A binder for the flagellar protein FliS from Actinomycetes faces a mixed chemical problem. The site is largely helical, with leucine and aromatic side chains lying among acidic ones, so a partner must cover nonpolar surface while accommodating carboxylates that are costly to strip of water.

Target sequence: MASDDARARYLSDRVLTASPAQRVVMLYDRLGLDITRARAAHEADDATLAATHVSHAVQIVAELRSSLNITTWKGAQDLASLYSYLLVKLLDAGRPEGAELLPHLATIVLDLRTAWGQAADDLSDERTHAAGGHLAGRVA

Starting nanobody: QVQLQESGGGLVQAGGSLRLSCAASGSSIRYLIVGWYRQAPGKQREFVAISLLRSSHYAGSVKGRFTISRDNAKNTVYLQMNSLEPEDTAVYYCNVIRGFLDYWGQGTQVTVSA

All structures and effects on binding described here come from computation, not experiment. Residues are numbered sequentially along each chain, not by an antibody scheme. Each trial modifies the template, the best design so far, and is compared with it.

## Trial 1: Leu53

L53A shortens a CDR2 leucine that rests against the target's Asp111. The variant underperforms in silico. No reliable pose emerges, but the loss of nonpolar bulk beside the target helix is a plausible cause.

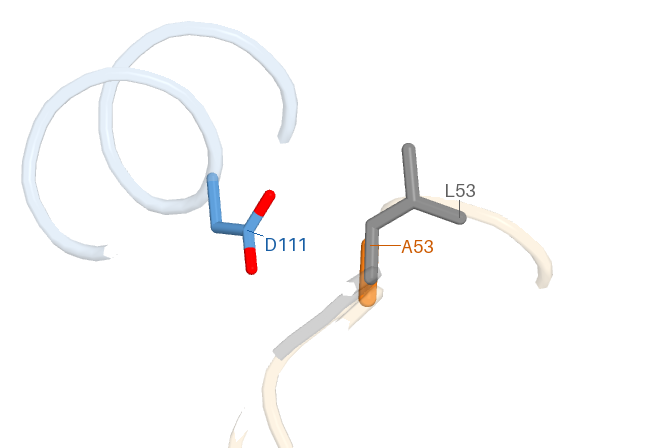
L53A beside the target's Asp111, with the old side chain gray, the new one orange and target residues blue. The close-ups each come from a single predicted structure, whose polar contacts are dashed; the description keeps to bonds found in a majority of the models.

## Trial 2: Leu32

L32K puts a charge in CDR1, where leucine only grazes the target's Ala115. The modelled interaction gets weaker. The pose is uncertain, and so faint an original contact does not explain the loss.

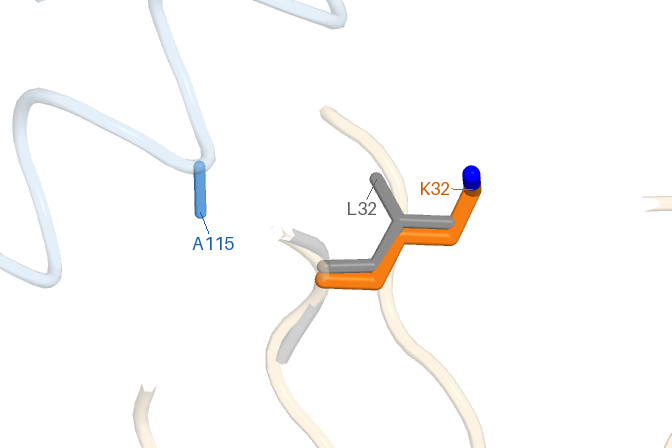
L32K near the target's Ala115.

## Trial 3: Tyr31

Y31L exchanges the CDR1 ring lying on the target's Thr114 for a branched aliphatic group. This is expected to reduce affinity greatly. The complex cannot be modelled with confidence; perhaps leucine lacks the broad face needed to cover the threonine.

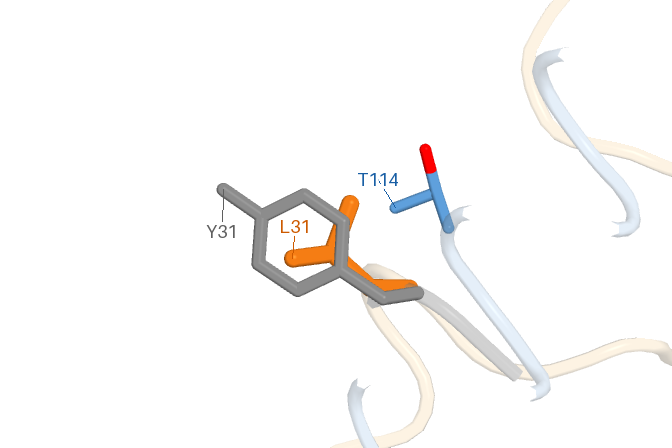
Y31L and the target's Thr114, with the variant laid onto the template's pose.

## Trial 4: Gly99

G99K adds a long cationic side chain in CDR3, where glycine brushes the target's Trp73, Trp116 and Ala119. The variant is predicted to bind far more weakly. Its placement is unresolved, but the loop may need glycine's small size or backbone freedom.

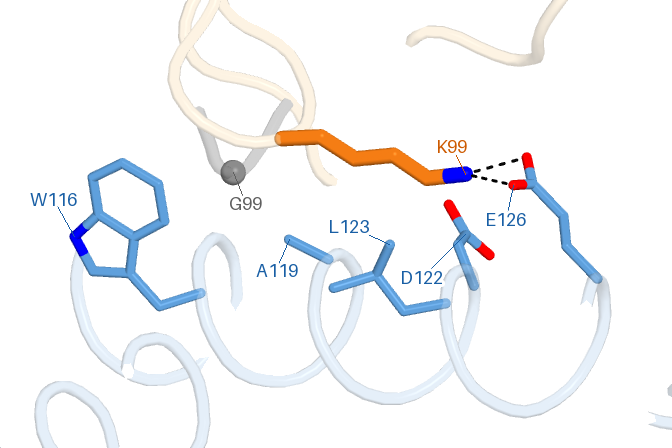
L-lysine in place of glycine (G99K), with the target's Trp116, Ala119, Asp122 and Glu126.

## Trial 5: Leu52 and Leu53

L52V and L53H alter neighbouring CDR2 leucines. Both touch the target's Asp111, and Leu52 also meets its Leu112. The pair underperforms badly in silico and yields no dependable pose. A shorter valine and a more polar histidine could each erode the packing, and their effects cannot be separated.

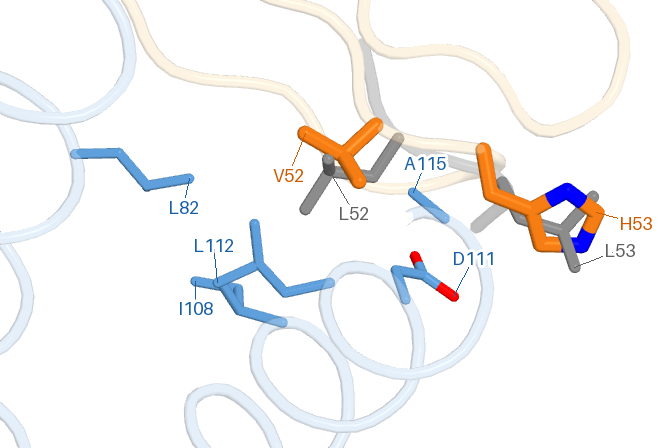
L52V and L53H with the target's Leu82, Ile108, Asp111 and Leu112.

## Trial 6: Phe100

F100L removes a CDR3 ring nestled against the target's Pro20, Ala21, Trp73 and Trp116, at a position whose backbone also hydrogen-bonds to that Trp73. The modelled interaction becomes much weaker. No pose is convincing, though leucine probably fits this tryptophan-lined surface less well than a flat phenyl ring.

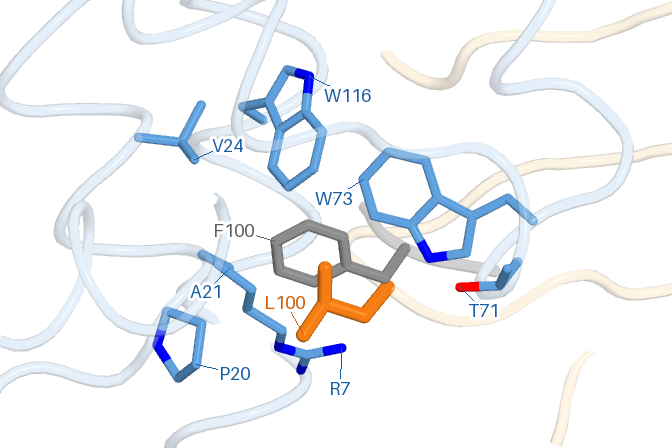
F100L among the target's Pro20, Ala21, Trp73 and Trp116.

## Trial 7: Leu53

L53E substitutes an acid for the leucine that lies on the target's Asp111. The replacement is expected to reduce affinity. Glutamate sits close to that aspartate, and repulsion probably outweighs a new contact between the binder's Asp102 and the target's Lys74. Together with the alanine result, this suggests a preference for uncharged bulk.

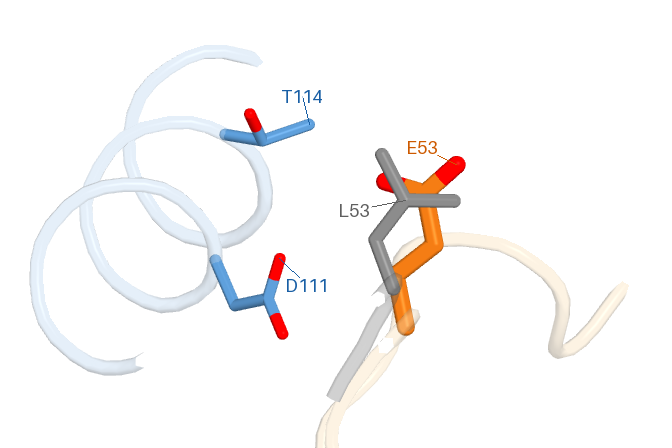
L53E beside the target's Asp111 and Thr114.

## Trial 8: Leu32 and Leu53

L32K and L53A are combined, removing the leucines that skim the target's Ala115 and press on its Asp111, respectively. Much weaker binding is predicted, with no trustworthy pose. Each replacement is unfavorable alone in this template, and their costs appear to accumulate.

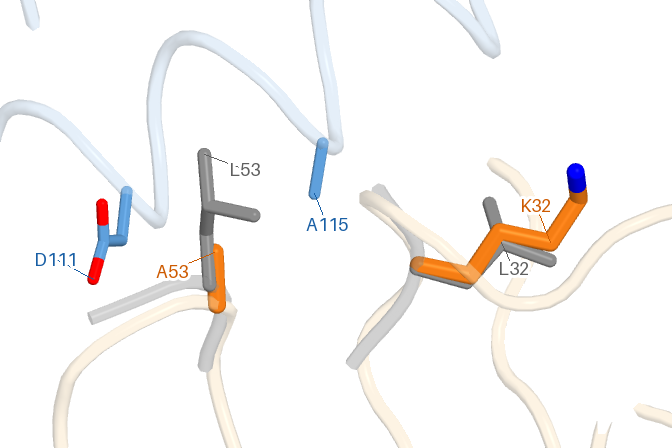
L32K and L53A with the target's Asp111 and Ala115.

## Trial 9: Tyr31 and Ile50

Y31F deletes the hydroxyl from the ring on the target's Thr114, while I50Y enlarges a CDR2 residue packed against the target's Asp78. In silico, the variant underperforms by a wide margin. With the pose undetermined, either the missing hydroxyl or crowding at position 50 could be responsible.

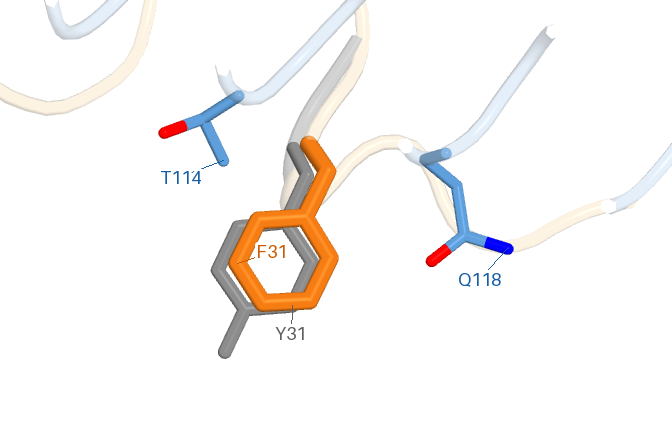
Y31F near the target's Thr114 and Gln118, with the variant laid onto the template's pose.

## Trial 10: Gly99

G99S places a small polar group on the glycine that lightly touches the target's Trp73, Trp116 and Ala119. A large reduction in affinity is expected, and the binder finds no reliable orientation. Since serine is neutral, lysine's charge cannot be the general explanation; any side chain may disturb this loop.

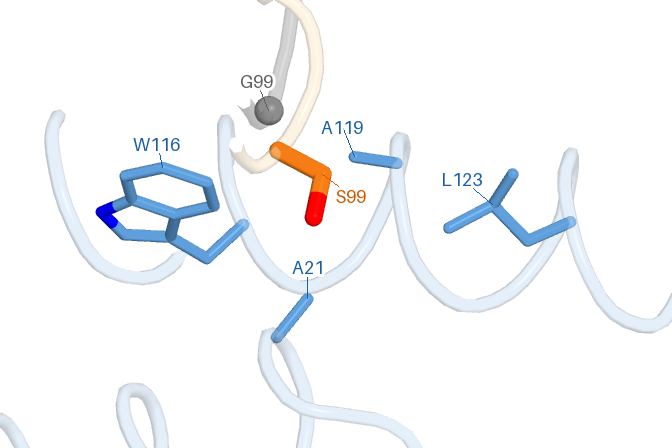
G99S with the target's Ala21, Trp116, Ala119 and Leu123.

## Trial 11: Asn95 and Phe100

N95L makes a CDR3 residue at the fringe of the target's Asp78 nonpolar, and F100W enlarges the ring against the target's Pro20, Ala21, Trp73 and Trp116. The modelled interaction weakens sharply. No credible pose shows whether the lost amide, the larger ring or both are at fault.

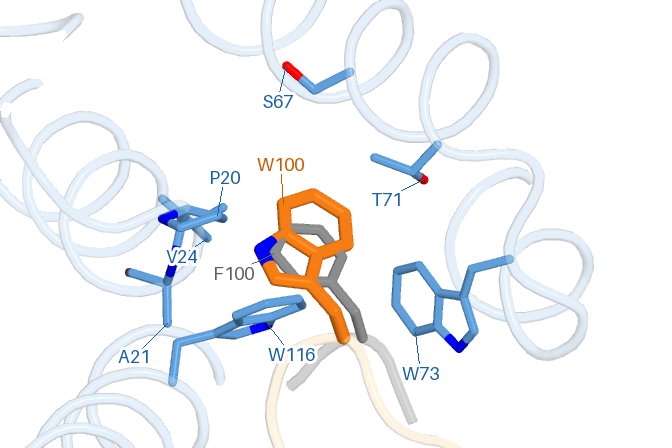
F100W among the target's Pro20, Ala21, Trp73 and Trp116.

## Trial 12: Ile97

I97N introduces an amide where a CDR3 isoleucine packs against the target's Trp73. The variant is predicted to bind far more tightly and becomes the template.

Asn97 itself only skims the target's Trp73, Gly75 and Asp78. Elsewhere, the binder's Tyr37 gives up its packing on Asp78 but hydrogen-bonds to the Gly75 backbone. The backbone of the binder's Phe47 bonds to the target's Gln77, and the binder's Arg98 reaches the target's Ala119. A polar side chain may suit the neighbouring carboxylate better and let the framework settle against this segment.

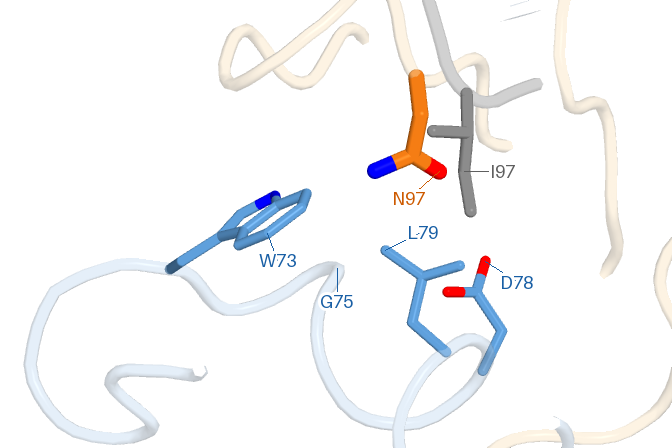
I97N with the target's Trp73, Gly75, Asp78 and Leu79.

## Trial 13: Tyr31 and Asn97

Y31H changes the ring on the target's Thr114, and N97L replaces the amide lightly touching the target's Trp73, Gly75 and Asp78. The pair falls far short of the template in silico.

His31 still meets Thr114, and Leu97 packs more closely than asparagine did. However, the binder's Tyr37 loses its hydrogen bond to the target's Gly75, and the backbones of its Arg45 and Phe47 lose theirs to the target's Gln77. Nonpolar bulk at 97 may displace this network, although histidine could share the blame.

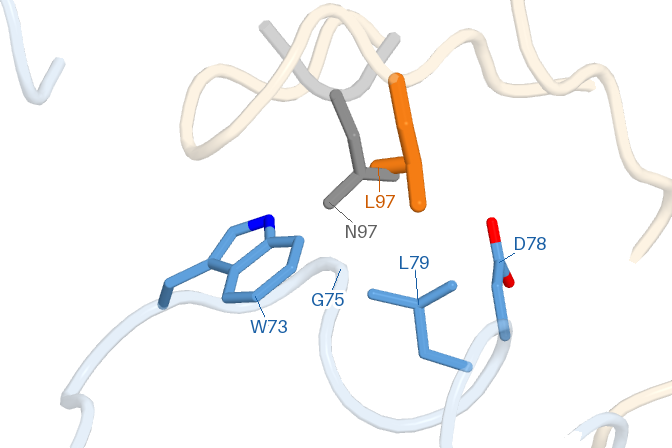
N97L with the target's Trp73, Gly75, Asp78 and Leu79.

## Trial 14: Gly99

G99L installs a hydrophobic side chain at the glycine bordering the target's Trp73, Trp116 and Ala119. Predicted binding is far weaker, and the pose is uncertain. Charged, polar and nonpolar replacements have now fared alike, pointing to a constraint of space or backbone shape.

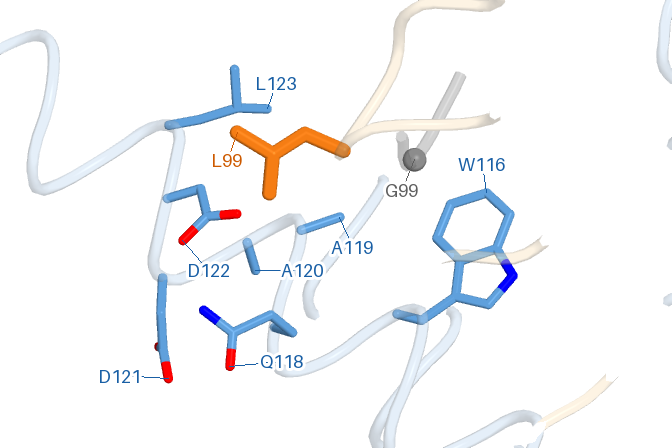
G99L near the target's Trp116, Ala119 and Leu123, with the variant laid onto the template's pose.

## Trial 15: Ile33 and Phe100

I33V trims a CDR1 residue on the target's Ala115, while F100Y adds a hydroxyl to the ring against the target's Pro20, Trp73 and Trp116. Together they are expected to reduce affinity markedly. The geometry is unresolved, so lost packing and a poorly accommodated hydroxyl both remain possible causes.

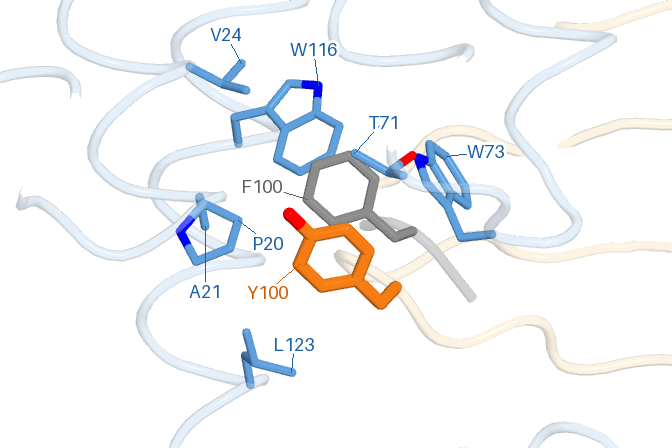
F100Y among the target's Pro20, Trp73 and Trp116.

## Trial 16: Leu32 and His57

L32K replaces the leucine grazing the target's Ala115. H57I removes a CDR2 histidine that hydrogen-bonds to the target's Ser81 and packs on its Ser81, Leu82 and Tyr85. The modelled interaction gets stronger, and both replacements are kept.

Lys32 has no persistent target contact, while Ile57 retains the packing on Leu82 and Tyr85 without the hydrogen bonds. The binder's Ile33 now reaches the target's Asp78 and Leu82, and its Tyr37 bonds to the target's Gln77 backbone instead of Gly75. The binder's Arg45 and Phe47 lose their bonds to Gln77. Isoleucine plausibly suits this nonpolar patch, and L32K alone was unfavorable in the starting design, but neither replacement is isolated in this template.

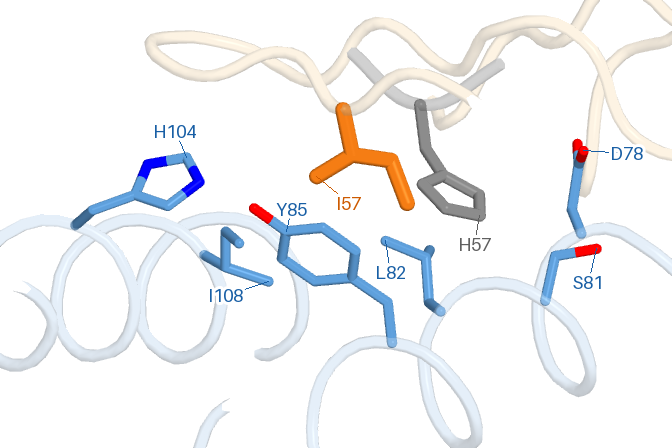
H57I with the target's Ser81, Leu82 and Tyr85.

## The resulting design

The best design overall carries L32K, H57I and I97N. It has a confidently modelled interface and far outperforms the starting nanobody in silico.

Final sequence: QVQLQESGGGLVQAGGSLRLSCAASGSSIRYKIVGWYRQAPGKQREFVAISLLRSSIYAGSVKGRFTISRDNAKNTVYLQMNSLEPEDTAVYYCNVNRGFLDYWGQGTQVTVSA

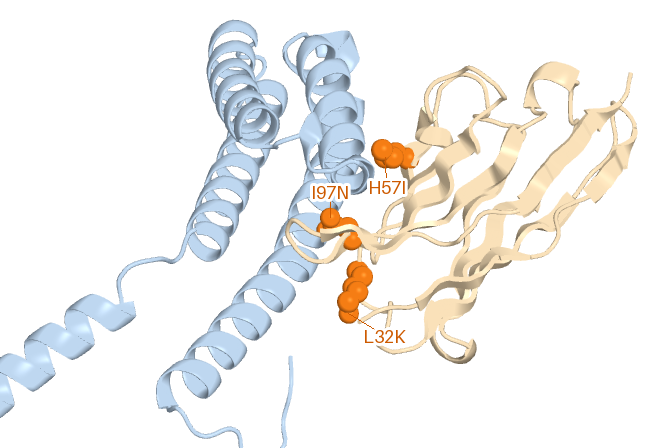
The final complex, with the target pale blue, the binder pale orange and side chains that differ from the start as orange spheres.

## What the site asks of a binder

The predictions favor polar partners around the target's acids. Its Asp78 takes hydrogen bonds from the binder's Tyr37 and Asn95, with Asn97 alongside. Its Asp111 pairs with the binder's Arg54 and Ser55, and its Asp122 and Glu126 form salt bridges with the binder's Arg98.

Nonpolar surfaces favor closely fitted side chains. The binder's Ile33, Ile50, Leu52 and Ile57 gather around the target's Leu82, its Tyr31 covers the target's Thr114, and its Phe100 lies against the target's Leu68 and Trp116. Gly99 and Leu53 also appear worth keeping.

The models argue against a side chain at binder position 99, alanine or an acid at 53, and leucine in place of the rings at 31 and 100. They also disfavor nonpolar bulk at 97, where a lightly touching amide is predicted to serve better than a closely packed isoleucine.